Antibody Fv edits against an Actinomycetes carrier domain-containing protein

The target is a carrier domain-containing protein from Actinomycetes, possibly one domain of it: MTDVGVPGRGELARIIREAVSDVLGTDPEEIEETTDLRAEFRIDSLELMDIGARLETALRVALPVSDLTEAVTVGEAIDLVLSRLERPA

The starting Fv, with its heavy chain (HC) and light chain (LC) each numbered sequentially: VH: EVQLLESGGGLVQPGGSLRLSCAASGFTFSSSFMAWVRQAPGKGLEWVSRIDFKTLWTHYADSVKGRFTISRDNSKNTLYLQMNSLRAEDTAVYYCAGERKTRVLEGGGSGYSVIEHWGQGTLVTVSS VL: DIQMTQSPSSLSASVGDRVTITCRASQSVGDRLAWYQQKPGKAPKLLIYKASTLYTGVPSRFSGSGSGTEFSLTISGLQPDDFATYYCQQDLRVPPTFGQGTKVEIK

Modelled complex:
């Protein structure tokens, strides 16, 4: 059984950076909260689905691609995921 | 057999407009990333634009941003490039390009894109 | 933009030769590097993706290597069909830039 309590923002940021860097094949340190993945990296819907699936597994939360496309920066994505973890259903 | 057939090229004056079309067959167009790549006479390849099949996100080279618009019609298996405010430096052969994810080529989930399929190109000449 | 610089710009070689073309990226692109072949008057064709993986149907005399900022394409035992221009392309960052090309000519 995994603990499904809400991680702190710092831990969530680490989890998200690792998921993004693994999918893109880049160093996690190249991913900052101000990073605009769409503008800076050649990220697409299949990569967003893979990132979403990795986060869904790690965090036990639903993250459809349509939600992830609303975030412009990594920081916005962190806030989006955090809000999904805090919402009752 | 995969085919990408470009059309709409021709001679146009600076400041003019052209619309390129690319008719696709032999693969599932509605689940493919599509792009335009151009090549000025005697020069190398230059990426122009790309469109996602699901989010419909578009990306453009800085040299064409604000002047060119990529679009797709999945019901017609057709890719488009609307080119406005044309300049002499836009003179090139324009290739329609079909992208495949590297993990799809090897099996599995996502990966980065490569241009697996190329059309034969259509020539756009921008000249006074 | 990530600049992709190929060396040499052109080379002359004989059938049977081993030739090596290099591609240097101005910043790391990991393994997101592809090689394309283009013959005069024709569209390019994909040869190698993910730096070193041969695309289906490409002869095994072609090989790719490298990661990060330095990559190479090697043709072992050059054939008449291999006289063409070769381009590298990175696909990590927008825009996904091509190298300027390397023309391989018959000696």
């Amino acid at each position: 059984m995994t603990d499904v309590g809400v991680p702190g923002r710092g831990e969530l940021a680490r989890i998200i950076r690792e998921a993004v860097s693994d999918v893109l094949g880049t160093d996690p340190e190249e991913i900052e909260e101000t990073t605009d993945l769409r503008a800076e990296f050649r990220i697409d819907s299949l990569e967003l689905m893979d990132i979403g699936a990795r986060l869904e597994t790690a965090l036990r939360v639903a993250l459809p691609v349509s939600d992830l496309t609303e975030a412009v920066t990594v920081g916005e994505a962190i806030d989006l995921v955090l809000s999904r973890l805090e919402r009752p259903a | 057999e995969v085919q990408l057939l470009e059309s709409g090229g021709g001679l146009v004056q600076p400041g003019g407009s052209l619309r390129l079309s690319c008719a696709a067959s032999g693969f599932t167009f509605s689940s493919s990333f599509m792009a335009w790549v151009r090549q000025a006479p005697g020069k190398g390849l230059e990426w122009v634009s790309r469109i996602d099949f699901k989010t419909l996100w578009t990306h453009y080279a800085d040299s064409v941003k604000g002047r060119f618009t990529i679009s797709r019609d999945n019901s017609k298996n057709t890719l488009y490039l609307q080119m406005n405010s044309l300049r002499a430096e836009d003179t090139a052969v324009y290739y329609c390009a079909g992208e495949r994810k590297t993990r799809v080529l090897e099996g599995g989930g996502s990966g980065y894109s490569v241009i697996e399929h190329w059309g034969q190109g259509t020539l756009v000449t921008v000249s006074s | 933009d990530i600049q992709m610089t190929q060396s040499p710009s052109s080379l002359s070689a004989s059938v049977g030769d081993r030739v090596t073309i290099t591609c240097r990226a101005s910043q790391s692109v990991g393994d997101r590097l592809a090689w394309y072949q283009q013959k005069p008057g024709k569209a390019p064709k994909l040869l190698i993706y993910k730096a070193s993986t041969l695309y289906t149907g490409v002869p095994s005399r072609f090989s790719g290597s490298g990661s990060g900022t330095e990559f190479s394409l090697t043709i072992s035992g050059l054939q008449p069909d291999d006289f063409a221009t070769y381009y590298c392309q990175q696909d990590l960052r927008v825009p996904p830039t091509f190298g300027q090309g390397t023309k391989v000519e018959i000696k």

All structures and effects on binding here are computed predictions, not measurements.

Relative to the starting design, the first incumbent, arginine in place of HC Tyr112 makes the predicted interaction weaker. The tyrosine, in CDR-H3, only grazes target Glu47, and the mutant cannot be placed reliably on the target, so contacts do not explain the loss.

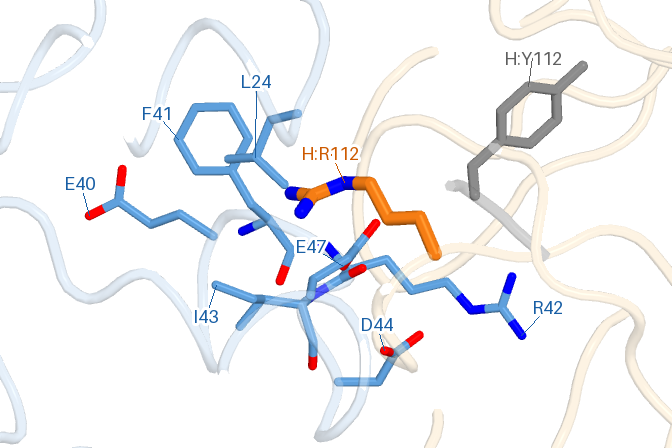
Arginine (new, orange) in place of HC Tyr112 (old, gray), laid onto the earlier pose, with target residues including Arg42, Asp44 and Glu47 in blue. These views use one predicted model apiece and draw its polar contacts as dashes; the description keeps to bonds found in a majority of the models.

Isoleucine in place of HC Thr55, with arginine in place of HC Lys101, is predicted to enhance binding, and this mutant becomes the incumbent. Position 55 in CDR-H2 still rests against target Ser45. In CDR-H3, arginine keeps lysine's salt bridges to target Asp44 and Glu47 and its contact with Leu46, despite approaching the like-charged Arg42. Several surrounding contacts shift, and neither edit can be credited alone.

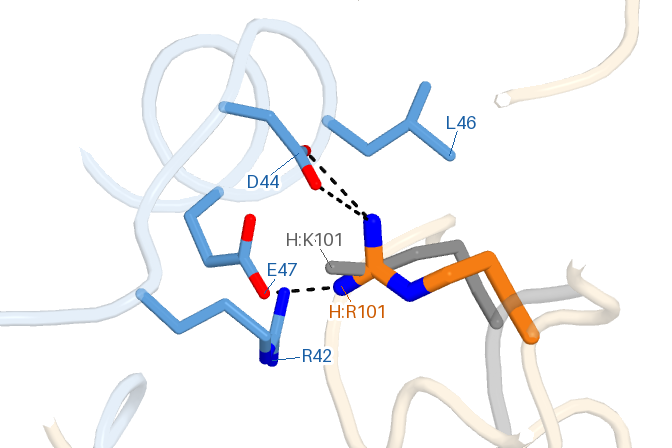
Arginine in place of HC Lys101, with target Arg42, Asp44, Leu46 and Glu47.

The mutant with tyrosine in place of LC Arg32 is expected to bind far worse. This CDR-L1 arginine hydrogen-bonds to the backbone of target Val23 and Leu24, while the mutant has no dependable modelled position. A rigid ring with one hydroxyl probably cannot replace arginine's flexible reach and multiple donors.

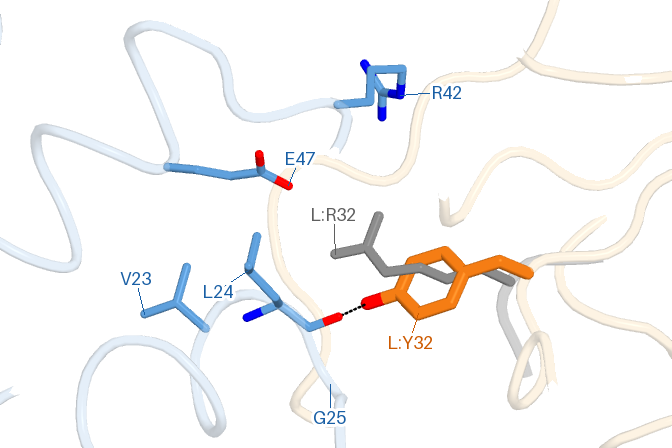
Tyrosine in place of LC Arg32, with target Val23, Leu24, Arg42 and Glu47.

Relative to the incumbent, methionine in place of HC Phe53 makes the computed interaction much weaker. The CDR-H2 ring only brushes target Leu46, and methionine finds no lasting contact. HC Phe33 also loses target Leu46, and HC Arg50 its salt bridge to target Asp44, suggesting that the ring helps position its neighbours.

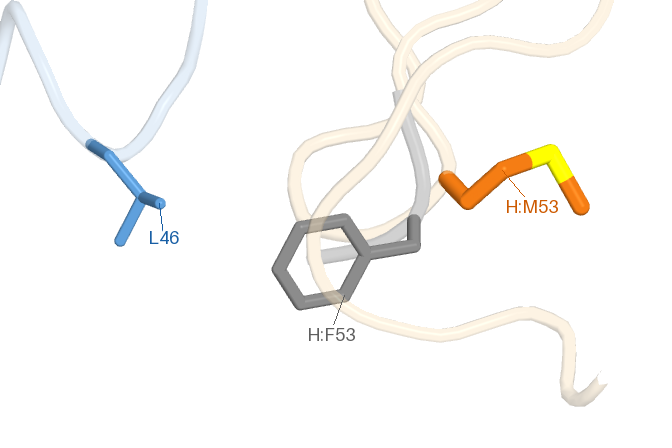
Methionine in place of HC Phe53, with target Leu46.

According to the model, phenylalanine in place of HC Trp57 likely diminishes binding. Both rings, in CDR-H2, lie against target Arg38, Asp44 and Leu48, but only tryptophan reaches Thr69. The larger ring appears to cover this patch better.

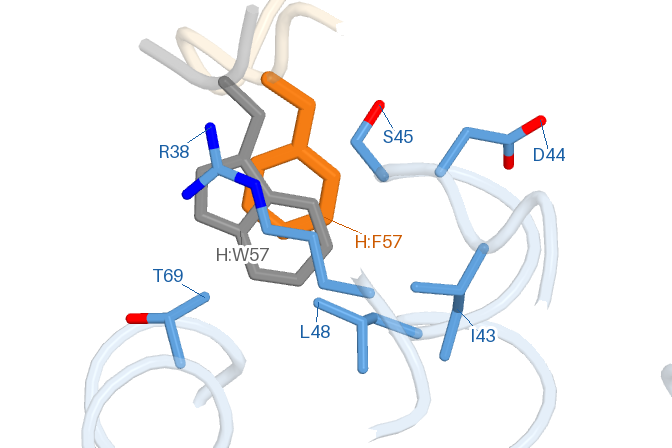
Phenylalanine in place of HC Trp57, with target Arg38, Asp44, Leu48 and Thr69.

The mutant with leucine in place of HC Lys54 and arginine in place of HC Gly109 is predicted to bind about as well, so the incumbent stays. Leucine, in CDR-H2, keeps target Ser45 but loses Met49. Arginine, in CDR-H3, hydrogen-bonds to the target Val23 backbone, where glycine had no stable partner. HC Gly111 and Ser113 release target Arg42, so gains and losses may cancel.

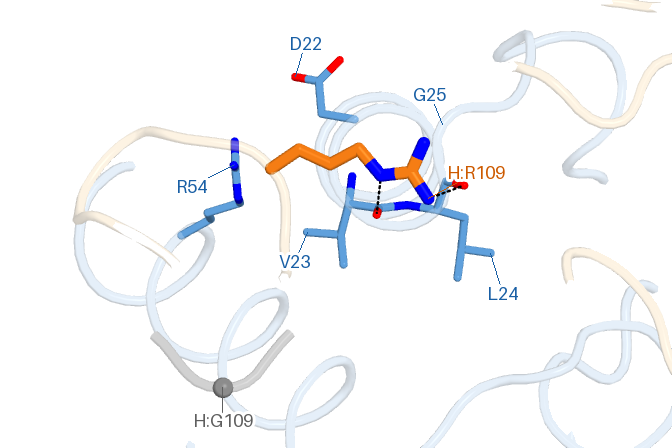
Arginine in place of HC Gly109, the old binder laid onto the new pose, with target Asp22, Val23 and Arg54.

Against the incumbent, glutamate in place of LC Leu92 makes the predicted interaction far weaker. This CDR-L3 leucine sits against target Thr26 and Phe41 and shares a backbone hydrogen bond with Arg42. The mutant's placement is uncertain, but a carboxylate plausibly suits this partly nonpolar spot on an acidic target poorly.

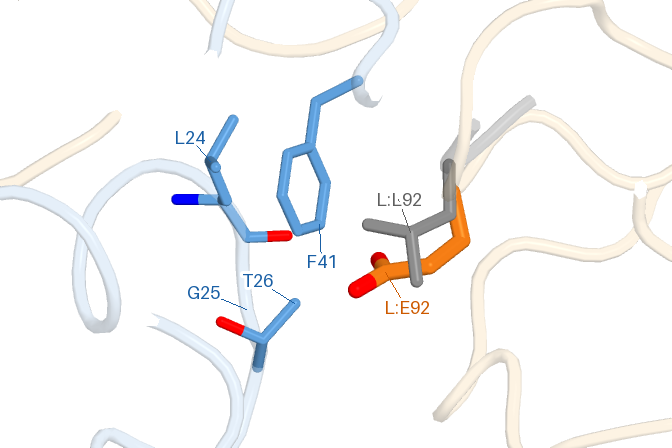
Glutamate in place of LC Leu92, laid onto the earlier pose, with target Leu24, Thr26 and Phe41.

The model suggests that methionine in place of LC Val94 enhances binding, and the edit is kept. This CDR-L3 position retains its backbone hydrogen bond to target Glu40 and its contacts with Glu40, Phe41 and Arg42, but loses Ala39. Elsewhere, LC Arg32 gains a salt bridge to target Glu47 and HC Ser110 meets target Leu24, so the benefit may be indirect.

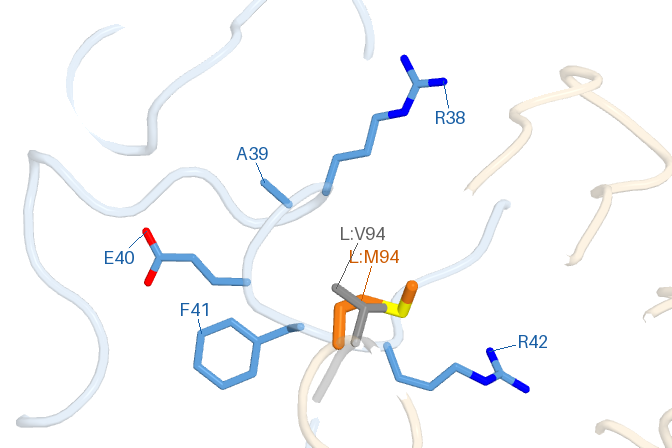
Methionine in place of LC Val94, with target Ala39, Glu40, Phe41 and Arg42.

The mutant with glutamine in place of LC Asp91 is expected to bind better and becomes the incumbent. Both side chains lie against target Arg42 from CDR-L3, so the direct contact does not explain the gain. The neutral amide may help LC Arg32 settle, since that residue leaves the target Arg42 backbone for new contacts with Val23 and Leu24.

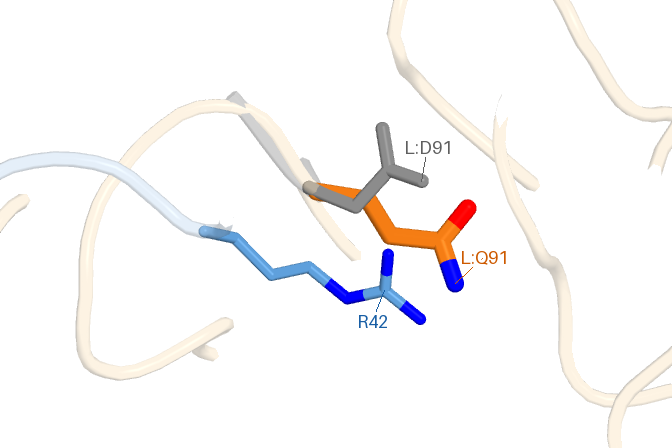
Glutamine in place of LC Asp91, with target Arg42.

Relative to the incumbent, leucine in place of HC Lys54 with lysine in place of LC Ser28 makes the modelled interaction stronger, and both carry forward. Position 54 trades target Met49 for Ser45. In CDR-L1, serine scarcely reached target Glu30, whereas lysine forms a salt bridge with Asp27. That charge pair is a plausible contributor, but neither edit is tested alone.

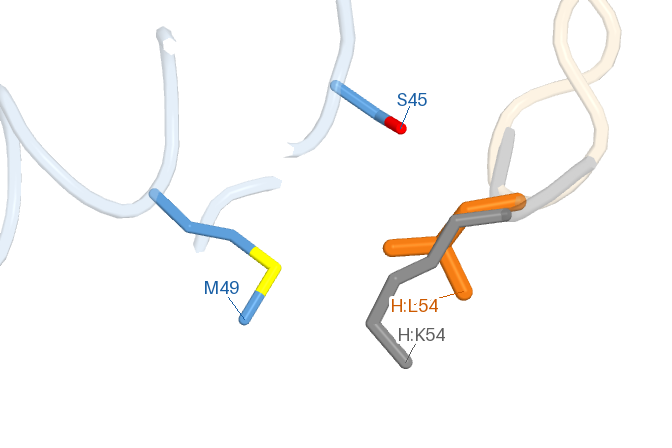
Leucine in place of HC Lys54, with target Ser45 and Met49.

From what the model says, valine in place of HC Phe33 with threonine in place of HC Arg50 likely has little effect on binding, and the incumbent stays. Phe33, in CDR-H1, covered target Asp44 and Leu46, and Arg50, in CDR-H2, formed a salt bridge with Asp44. Their smaller replacements only skim the target. Less repulsion from target Arg42 and new CDR-H2 contacts with target Ser45 may compensate.

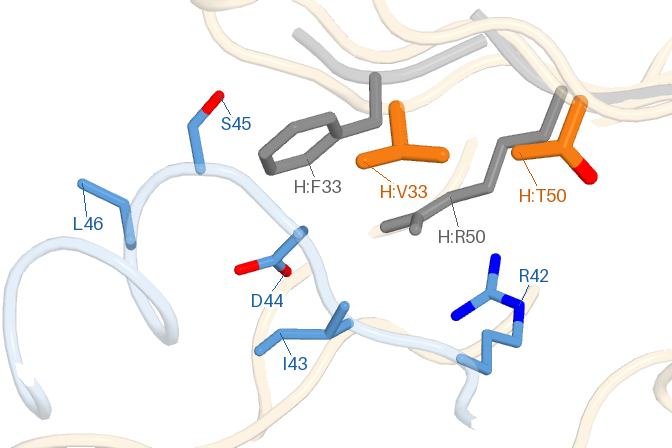
Valine in place of HC Phe33 and threonine in place of HC Arg50, with target Arg42, Asp44 and Leu46.

The mutant with tyrosine in place of LC Arg32 and isoleucine in place of LC Met94 is predicted to bind far worse. Tyrosine holds target Leu24 but loses the Val23 hydrogen bond and Glu47 salt bridge. Isoleucine keeps the backbone bond to target Glu40 and contact with Arg42, but no longer nestles against Ala39, Glu40 or Phe41. Given its earlier result alone, tyrosine probably contributes to the loss.

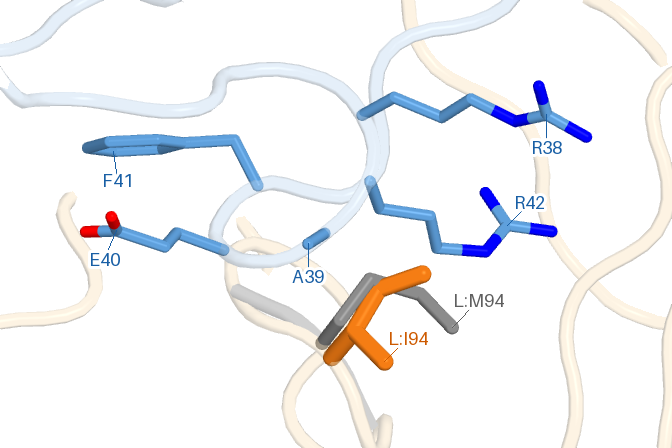
Isoleucine in place of LC Met94, with target Ala39, Glu40, Phe41 and Arg42.

Compared with the incumbent, isoleucine in place of LC Leu92 with asparagine in place of LC Pro96 makes the computed interaction weaker. Isoleucine keeps target Thr26 and the backbone bond to Arg42 but loses Leu24 and Phe41. Asparagine touches target Arg42 as proline did and adds a hydrogen bond. Poorer nonpolar fit or a looser CDR-L3 may outweigh that bond.

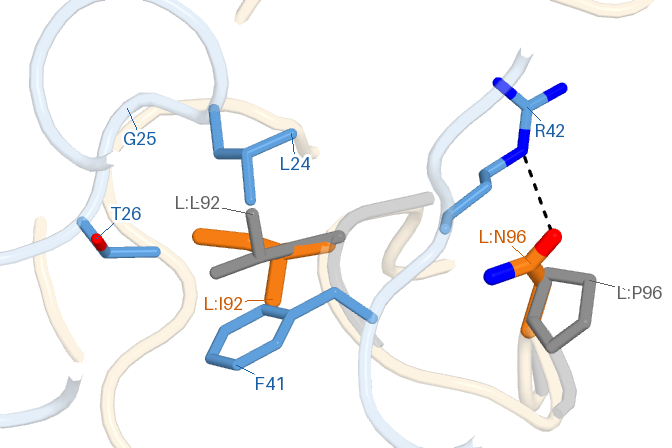
Isoleucine in place of LC Leu92 and asparagine in place of LC Pro96, with target Leu24, Thr26, Phe41 and Arg42.

Aspartate in place of LC Gln91 with valine in place of LC Met94, restoring both starting residues, is predicted to diminish binding. Aspartate gains a salt bridge to target Arg42, while valine loses target Ala39 and HC His59 loses a hydrogen bond to target Arg38. The result agrees with the earlier single edits, despite the added charge pair.

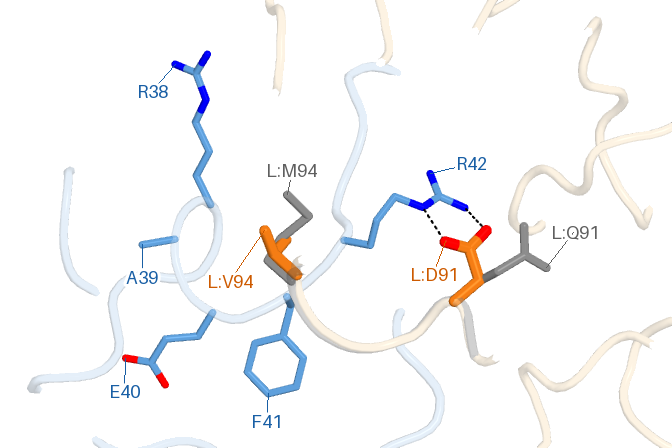
Aspartate in place of LC Gln91 and valine in place of LC Met94, with target Arg38 through Arg42.

The mutant with valine in place of HC Phe53 and proline in place of LC Arg32 is expected to bind far worse. Valine still meets target Leu46. Proline, which has no hydrogen-bond donor, touches target Gly25 and gives up arginine's bonds to Val23, Leu24 and Glu47. HC Thr58 and His59 also lose hydrogen bonds to target Arg38. Both positions were sensitive before, so either edit could be responsible.

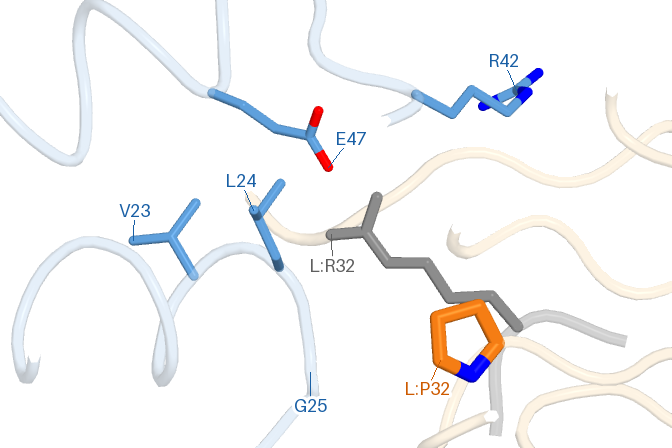
Proline in place of LC Arg32, with target Val23, Leu24, Gly25 and Glu47.

The best design overall carries HC Leu54, Ile55 and Arg101 with LC Lys28, Gln91 and Met94, and is predicted to bind far better than the start: VH: EVQLLESGGGLVQPGGSLRLSCAASGFTFSSSFMAWVRQAPGKGLEWVSRIDFLILWTHYADSVKGRFTISRDNSKNTLYLQMNSLRAEDTAVYYCAGERRTRVLEGGGSGYSVIEHWGQGTLVTVSS VL: DIQMTQSPSSLSASVGDRVTITCRASQKVGDRLAWYQQKPGKAPKLLIYKASTLYTGVPSRFSGSGSGTEFSLTISGLQPDDFATYYCQQQLRMPPTFGQGTKVEIK

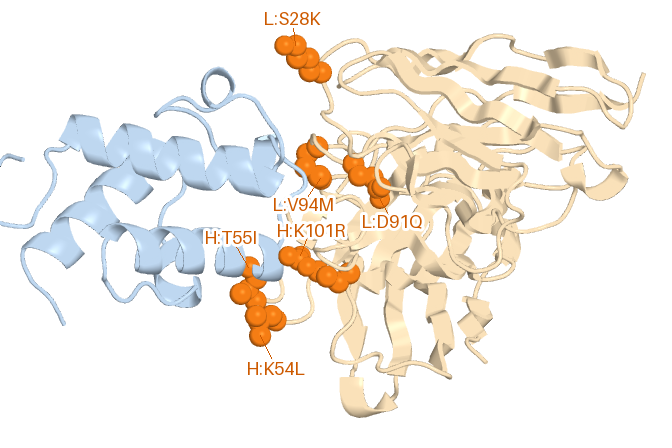
The whole final complex, with the target pale blue, the binder pale orange and side chains that differ from the start as orange spheres.

The predictions favor a binder that surrounds the target from Arg38 to Leu48 while holding the backbone of Val23 and Leu24. On the LC, that means arginine at 32 for hydrogen bonding, leucine at 92 and methionine at 94 against target Phe41, and neutral glutamine at 91 beside target Arg42. On the HC, they favor aromatic rings: phenylalanine at 53 by target Leu46, and tryptophan at 57 spanning target Arg38, Leu48 and Thr69. Aliphatic residues at HC 54 and 55 and positive ones at HC 101 and LC 28 have support only from paired edits, and HC 33 and 50 tolerate shrinking together.

The predictions disfavor tyrosine at LC 32, acidic residues at LC 91 or 92, methionine at HC 53, a smaller ring at HC 57 and arginine at HC 112. They also caution against treating a light contact as expendable, or a new salt bridge as a sure gain.